# Side-chain edits in a minibinder against a bacterial MEDS domain-containing protein

The target is a MEDS domain-containing protein from bacteria, possibly a single domain of it.

Target sequence: MTTVPTAAPAPDPLAGIVRLGPFVGFVQRFEELIASSTRMSLFFIHSRRWRENHDAAIKAFLGREGTTLELFLPDLENHELMFSLEKHFDDGPQIPGLVVDAYRYFARLSRDFQKPVPVWLFCRYPTYSFYGFDDRAVIALYSNAVAKKDLPAFEIRTDCFMGKFLATDIEDLKKECRKRAADELEAVIEISAGG

Starting binder sequence: GPKYNPKATPEELLEFLRKRFPEDFKSPGKDALLLLKVALAAPDAAGTNGLFVIPPSWTAAEFLEALQKTYPKFFADENAFDNI

Every verdict on binding comes from a modelled interface, so structures and outcomes alike are computed, not measured.

## Step 1. I54Q

For I54Q, predicted binding to the target is lower than for the starting design. The edit replaces a branched hydrocarbon in the binder's first strand with a polar amide. Neither version can be placed reliably on the target, so contacts cannot explain the difference. The starting design remains the baseline, the best design so far and the one that receives the next edit.

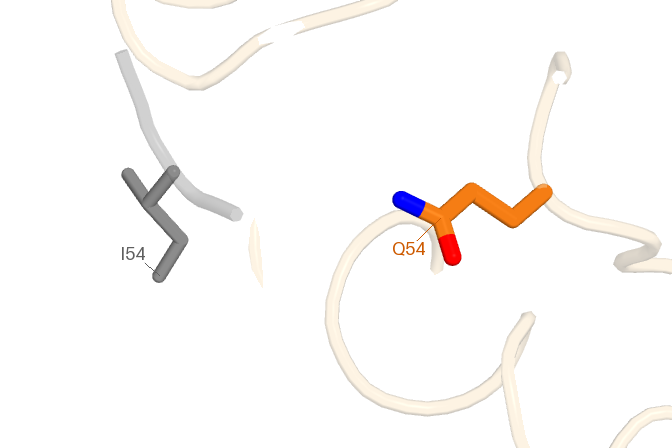
I54Q, with the old binder laid onto the new pose, the old side chain gray and the new one orange; target residues, blue in close-ups, are too distant to be drawn here. In every panel, a dashed line is a polar contact in that particular model; the text counts only contacts that most of the models share.

## Step 2. G50E

At first look, G50E seems to help predicted binding. The binder now takes a defined position on the target, with the new loop glutamate only grazing target L20 and P22. Such light contact hardly explains the gain. Glycine allows unusual backbone freedom, so replacing it may steady the loop. G50E joins the baseline.

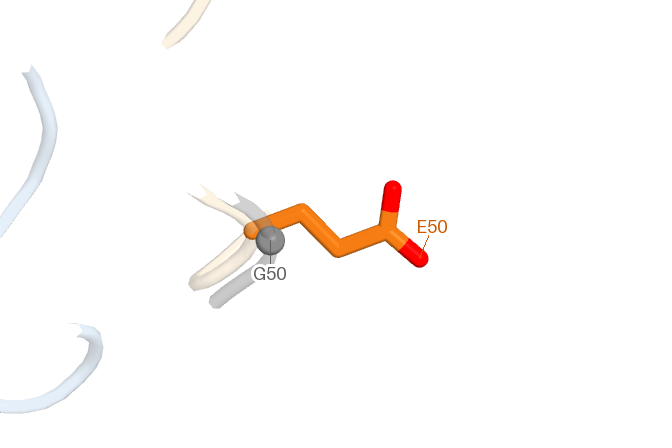
G50E in the binder, with no target residue near enough to be drawn.

## Step 3. L40A

The L40A variant is expected to bind the target less tightly than the baseline. Binder L40, in the third helix, has no consistent target contact at this stage, yet cutting it back to a methyl group leaves the binder without a reliable placement. The leucine may support the helix or the hydrophobic face around it. L40 stays.

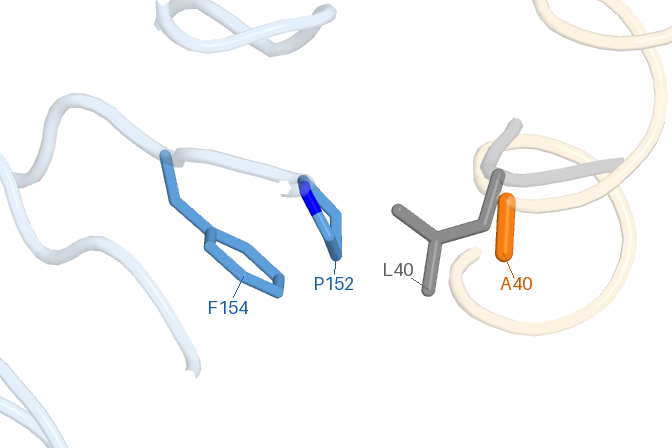
L40A beside target P152 and F154, with the variant laid onto the baseline pose.

## Step 4. A39M

For A39M, computed binding is lower. Binder A39, also in the third helix, rests its methyl group against target L20, whereas the methionine variant has no well-defined complex. A hydrophobic partner does not always welcome more hydrocarbon: the helix probably passes too close to target L20 to admit a long side chain. The edit is dropped.

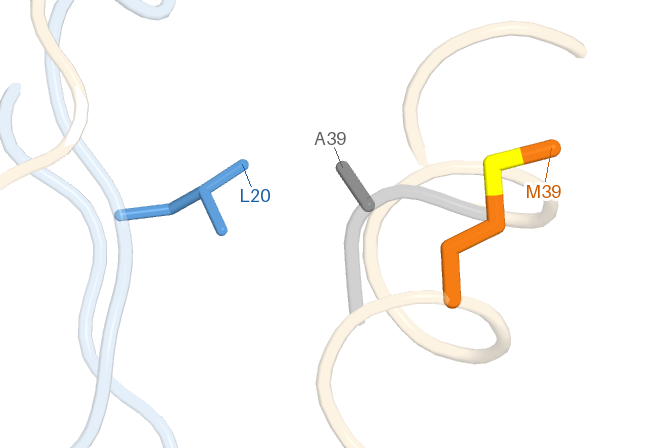
A39M beside target L20, with the variant laid onto the baseline pose.

## Step 5. L35R

L35R seems to hurt predicted binding badly. From the third helix, binder L35 lies against P13 and L14 in a target loop. With arginine there, no dependable pose remains. Neither target side chain can compensate a positive charge, so the likely cost is a lost hydrophobic contact together with a group that resists being taken out of water. The baseline keeps L35.

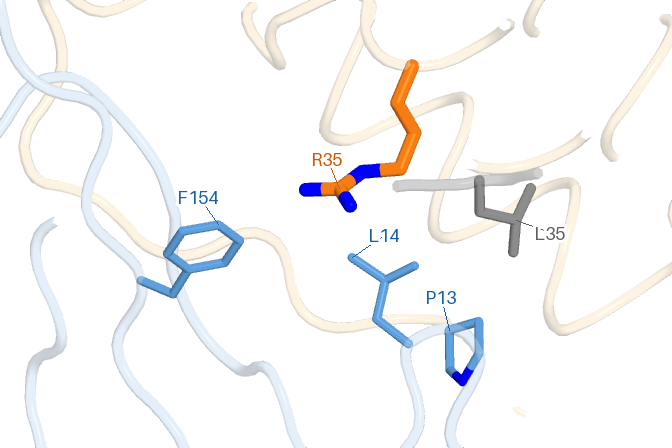
L35R near target P13, L14 and F154, with the variant laid onto the baseline pose.

## Step 6. L51W

The L51W variant is predicted to bind far less tightly than the baseline. Binder L51 reaches from a loop to target G21, G25 and F26. Glycines have no side chain, so this surface lets the leucine come close to the target backbone. The tryptophan variant finds no settled position, which suggests that its rigid double ring is too large for the site. It is not carried forward.

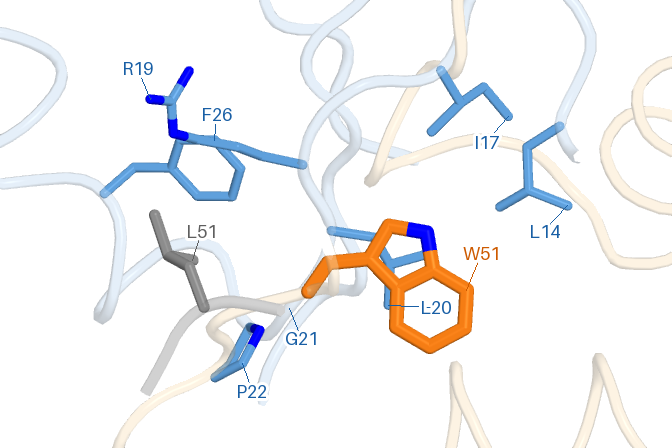
L51W laid onto the baseline pose, among target residues including L20, G21, P22 and F26.

## Step 7. P56N

For P56N, modelled binding is lower. Binder P56, in the loop after the first strand, makes a backbone-to-backbone hydrogen bond with target D12, while the variant's placement is uncertain. A side chain can matter even when the contact belongs to the main chain, and the proline ring plausibly holds this loop in a useful shape. P56 is retained.

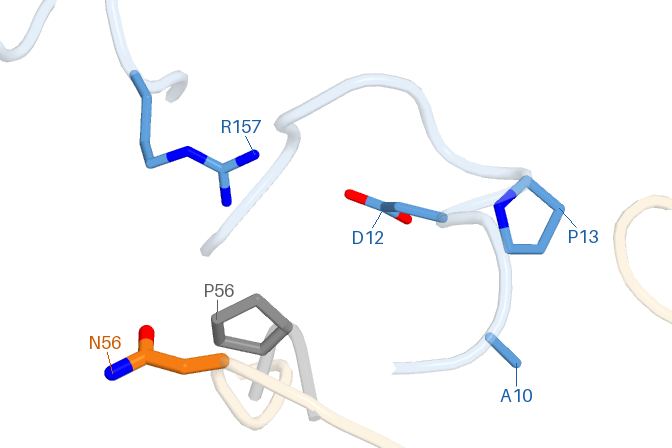
P56N with target A10, D12, P13 and R157.

## Step 8. L51F

In the prediction, L51F seems to hurt binding severely. The fit of binder L51 against target G21, G25 and F26 again gives way to an ill-defined complex. Phenylalanine is smaller than tryptophan and wholly nonpolar, so the two results together point to aromatic bulk or shape as the difficulty. The baseline is unchanged.

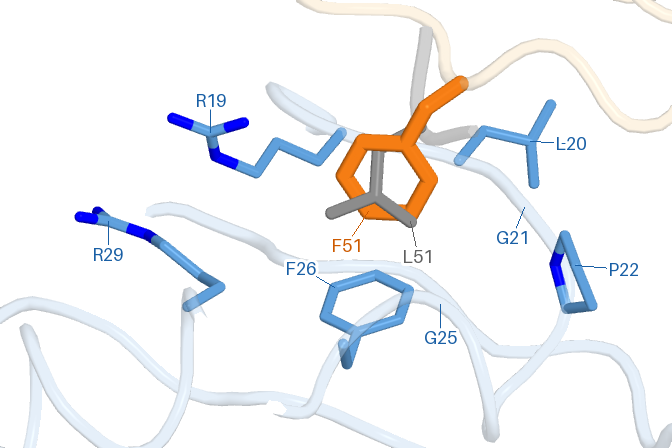
L51F with target R19, L20, G21, P22, G25, F26 and R29.

## Step 9. V53E

The V53E variant is expected to bind about as well as the baseline. Binder V53, in the first strand, leans on target R19. Glutamate keeps that contact and adds a salt bridge to the arginine. Elsewhere, binder A32 gains contact with target A15, and binder F52 with target L20. In exchange, binder L35 and W58 leave target P13, and binder P56 loses its hydrogen bond to target D12.

These changes may cancel, and a salt bridge often yields little when both charges are already well served by water. The edit is not adopted.

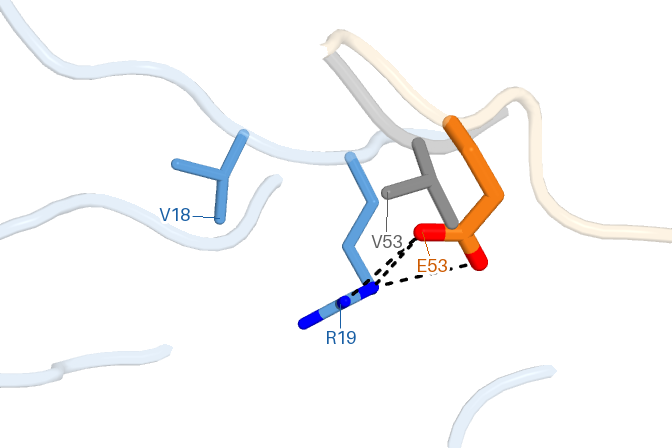
V53E with target V18 and R19.

## Step 10. P43N

For P43N, predicted binding is much higher. Binder P43, in the third helix, only brushes target L20, and the asparagine makes similarly faint contact with target L20, G21 and P22. The larger changes lie elsewhere: binder L33 now meets target M162, binder L40 meets target P152, and binder F52 meets target L20. Packing is lost between binder N49, I54 and W58 and target P22, R19 and P13, respectively.

Proline lacks the amide hydrogen needed for regular helical hydrogen bonding. Removing it may let the helix settle and present its leucines more fully to the target's nonpolar surface. P43N joins G50E in the baseline.

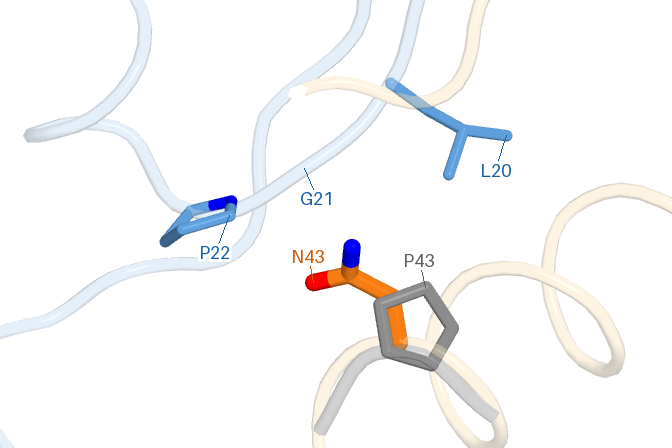
P43N with target L20, G21 and P22.

## Step 11. W58R

W58R appears to do large harm to computed binding. Binder W58, a loop residue, shares a backbone hydrogen bond with target D12, whereas arginine merely skims target A10, P11 and D12. The bond from binder P56 to target D12 also disappears, as does the contact of binder L33 with target M162, although binder A60 gains contact with target P13.

Changes this widespread suggest that the tryptophan helps organise the binder, and no single lost contact can be blamed. W58 stays.

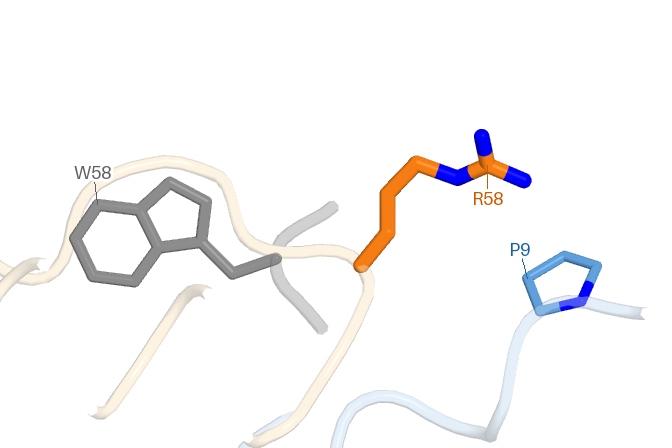
W58R near target P9, with the old binder laid onto the new pose.

## Step 12. A39G

The A39G variant is predicted to bind more tightly than the baseline. Without its methyl group, binder position 39 scarcely reaches target L20, but binder N43, one helical turn away, now sits against that leucine. Binder P56 and W58 both lose their backbone hydrogen bonds to target D12, so these bonds appear dispensable here.

Glycine usually costs a helix some stability. Read alongside A39M, however, the result suggests that less bulk at this position lets the helix fit more closely over target L20. The baseline now carries G50E, P43N and A39G.

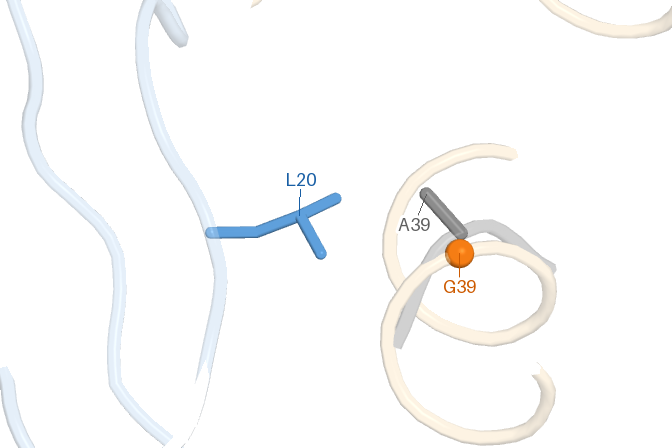
A39G with target L20.

## Step 13. L35V

For L35V, modelled binding is lower. Binder L35 presses on target L14, which the shorter valine hardly reaches. Binder L36 also loses target L20, and binder I54 trades its contact with target L14 for one with target R19. Valine preserves the nonpolar character that arginine removes, but this position seems to need leucine's reach too, and perhaps its greater ease in a helix. The edit is set aside.

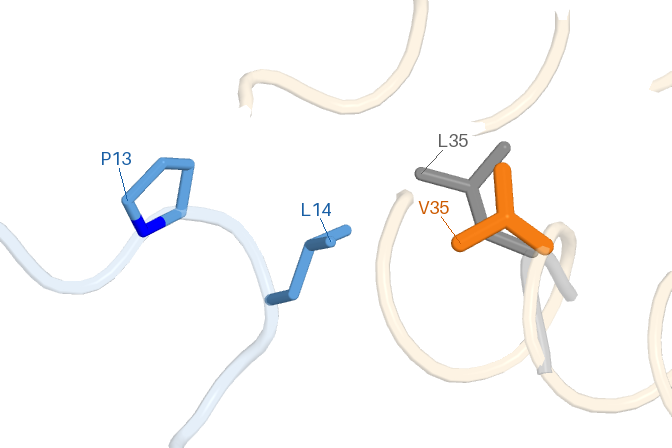
L35V with target P13 and L14.

## Step 14. A60E

A60E looks neutral for predicted binding. Alanine and glutamate, in the binder's fourth helix, both lie against target P13, and the variant restores the backbone bond between binder P56 and target D12. The first carbons of glutamate can probably stand in for the methyl group while the charge stays in water. With no clear gain, the baseline keeps A60.

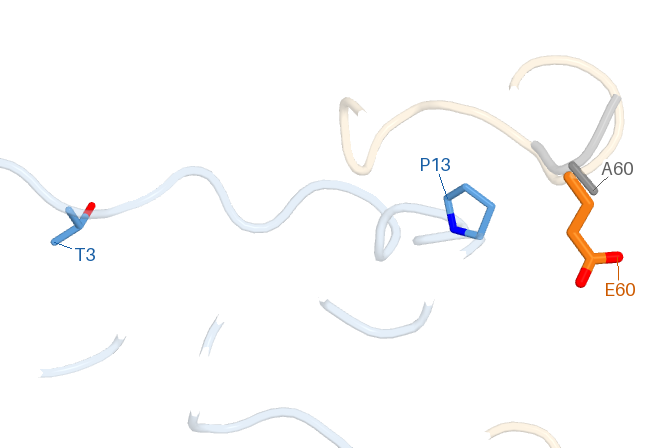
A60E with target T3 and P13.

## Step 15. N49D

The N49D variant should, by prediction, bind about as well as the baseline. Binder N49 sits in a loop, in glancing contact with target P22, V24 and G25. Aspartate brings a negative charge near target D150, which might seem unfavorable. The absence of a clear penalty suggests that solvent or loop motion softens the repulsion. N49 is kept.

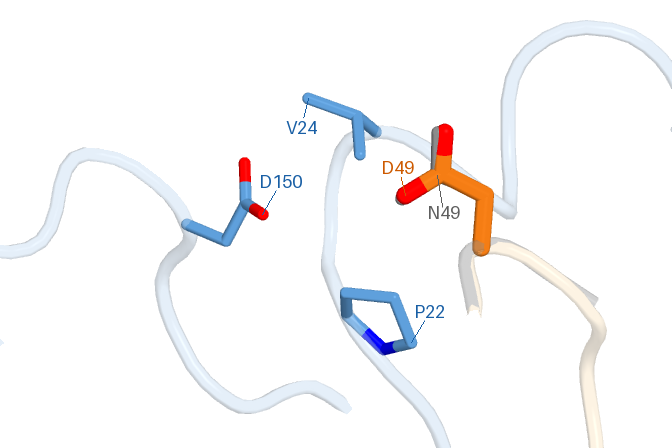
N49D with target P22, V24 and D150.

## Step 16. I54Y

For I54Y, computed binding is far lower. Binder I54 nestles among target L14, I17, V18 and L20 and forms a backbone hydrogen bond with V18. Tyrosine keeps all of these and adds a hydrogen bond to the backbone of target I17. Binder V53 gains contact with target R19, while binder N43 loses its packing against target L20.

The contacts alone do not explain so large a drop. The ring may crowd a site suited to isoleucine, or pay a price for burying its hydroxyl. Together with I54Q, this argues for a compact, nonpolar side chain, and I54 stays.

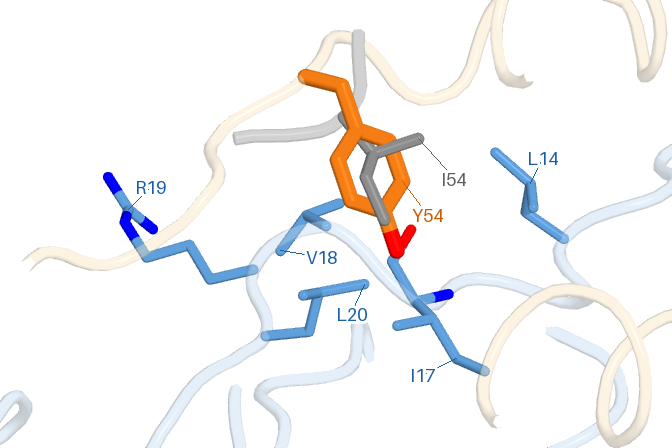
I54Y with target L14, I17, V18, R19 and L20.

## Step 17. R18K

R18K seems to leave predicted binding steady. Binder R18 lies in the first helix, and neither it nor the lysine makes lasting contact with the target. Exchanging one long, positive side chain for another outside the interface presumably disturbs little. The baseline retains arginine.

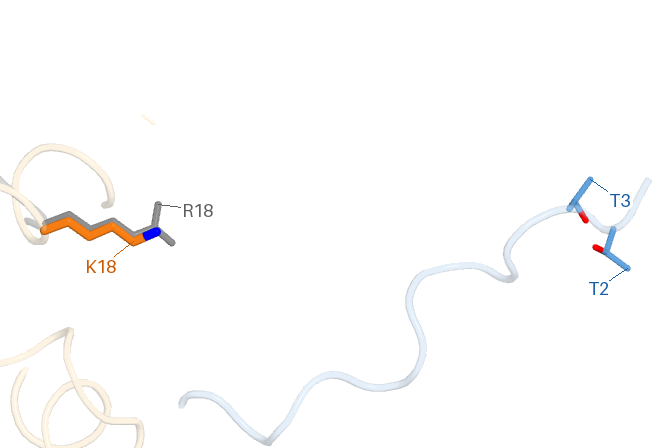
R18K with target T2 and T3.

## Step 18. L51V

The L51V variant is expected to bind about as tightly as the baseline. Valine keeps the contacts of binder L51 with target G25 and F26 and exchanges target G21 for R19. Binder D44 gains a salt bridge with target K148 and binder I54 reaches target R19, while binder N43 no longer rests on target L20.

Set against the two aromatic variants, this suggests that the site accepts a smaller branched side chain much more readily than a ring. Valine brings no clear advantage, so L51 remains.

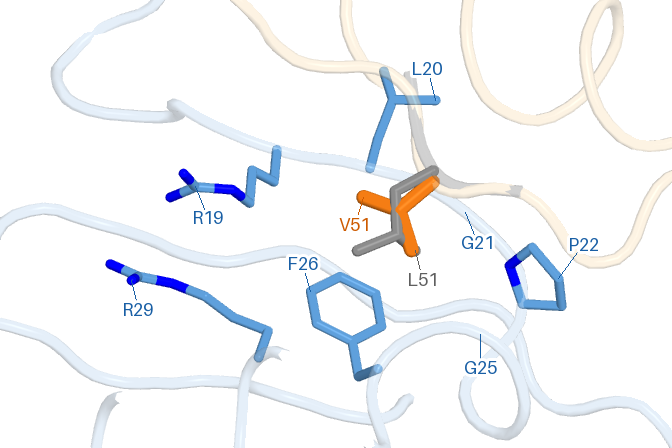
L51V with target R19, L20, G21, P22, G25, F26 and R29.

## The best design and what the target favors

The best design of the series carries A39G, P43N and G50E. It has a confidently modelled interface and is predicted to bind far better than the start.

Final binder sequence: GPKYNPKATPEELLEFLRKRFPEDFKSPGKDALLLLKVGLAANDAAGTNELFVIPPSWTAAEFLEALQKTYPKFFADENAFDNI

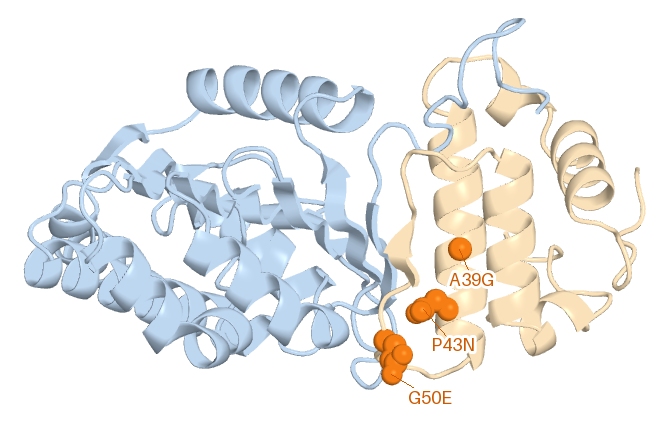
The whole final complex, with the target pale blue, the binder pale orange and the side chains that differ from the start as orange spheres.

The predictions favor a largely hydrophobic interface built around target L14 and L20. The binder's third helix supplies much of it. Binder A32 and L35 cover target L14, binder L33 meets target M162, binder L36 meets target I17, L20 and F154, and binder L40 meets target L20, G21 and P152. Further along, binder N43 rests on target L20 and binder D44 forms a salt bridge with target K149.

The binder's first strand adds backbone hydrogen bonds, from F52 to target L20 and from I54 to target V18, with the I54 side chain set among the target's aliphatic residues. From the fourth helix, binder A60 covers target P13, and binder F63 lies against target L14 and L20.

Among the side chains tried, the predictions favor leucine at binder positions 35 and 40, isoleucine at 54, and leucine or valine at 51. They also favor residues that appear to act through shape and fit: glycine at 39, asparagine over proline at 43, glutamate over glycine at 50, and the loop residues P56 and W58. A negative charge at 49, 53 or 60 is tolerated without clear benefit.

They disfavor aromatic rings at binder positions 51 and 54, glutamine at 54, a positive charge at 35 or 58, a long side chain at 39, and shortened ones at 35 or 40. In this series, an extra hydrogen bond or salt bridge is a poor guide to predicted binding, and the close fit of the nonpolar surfaces appears to matter more.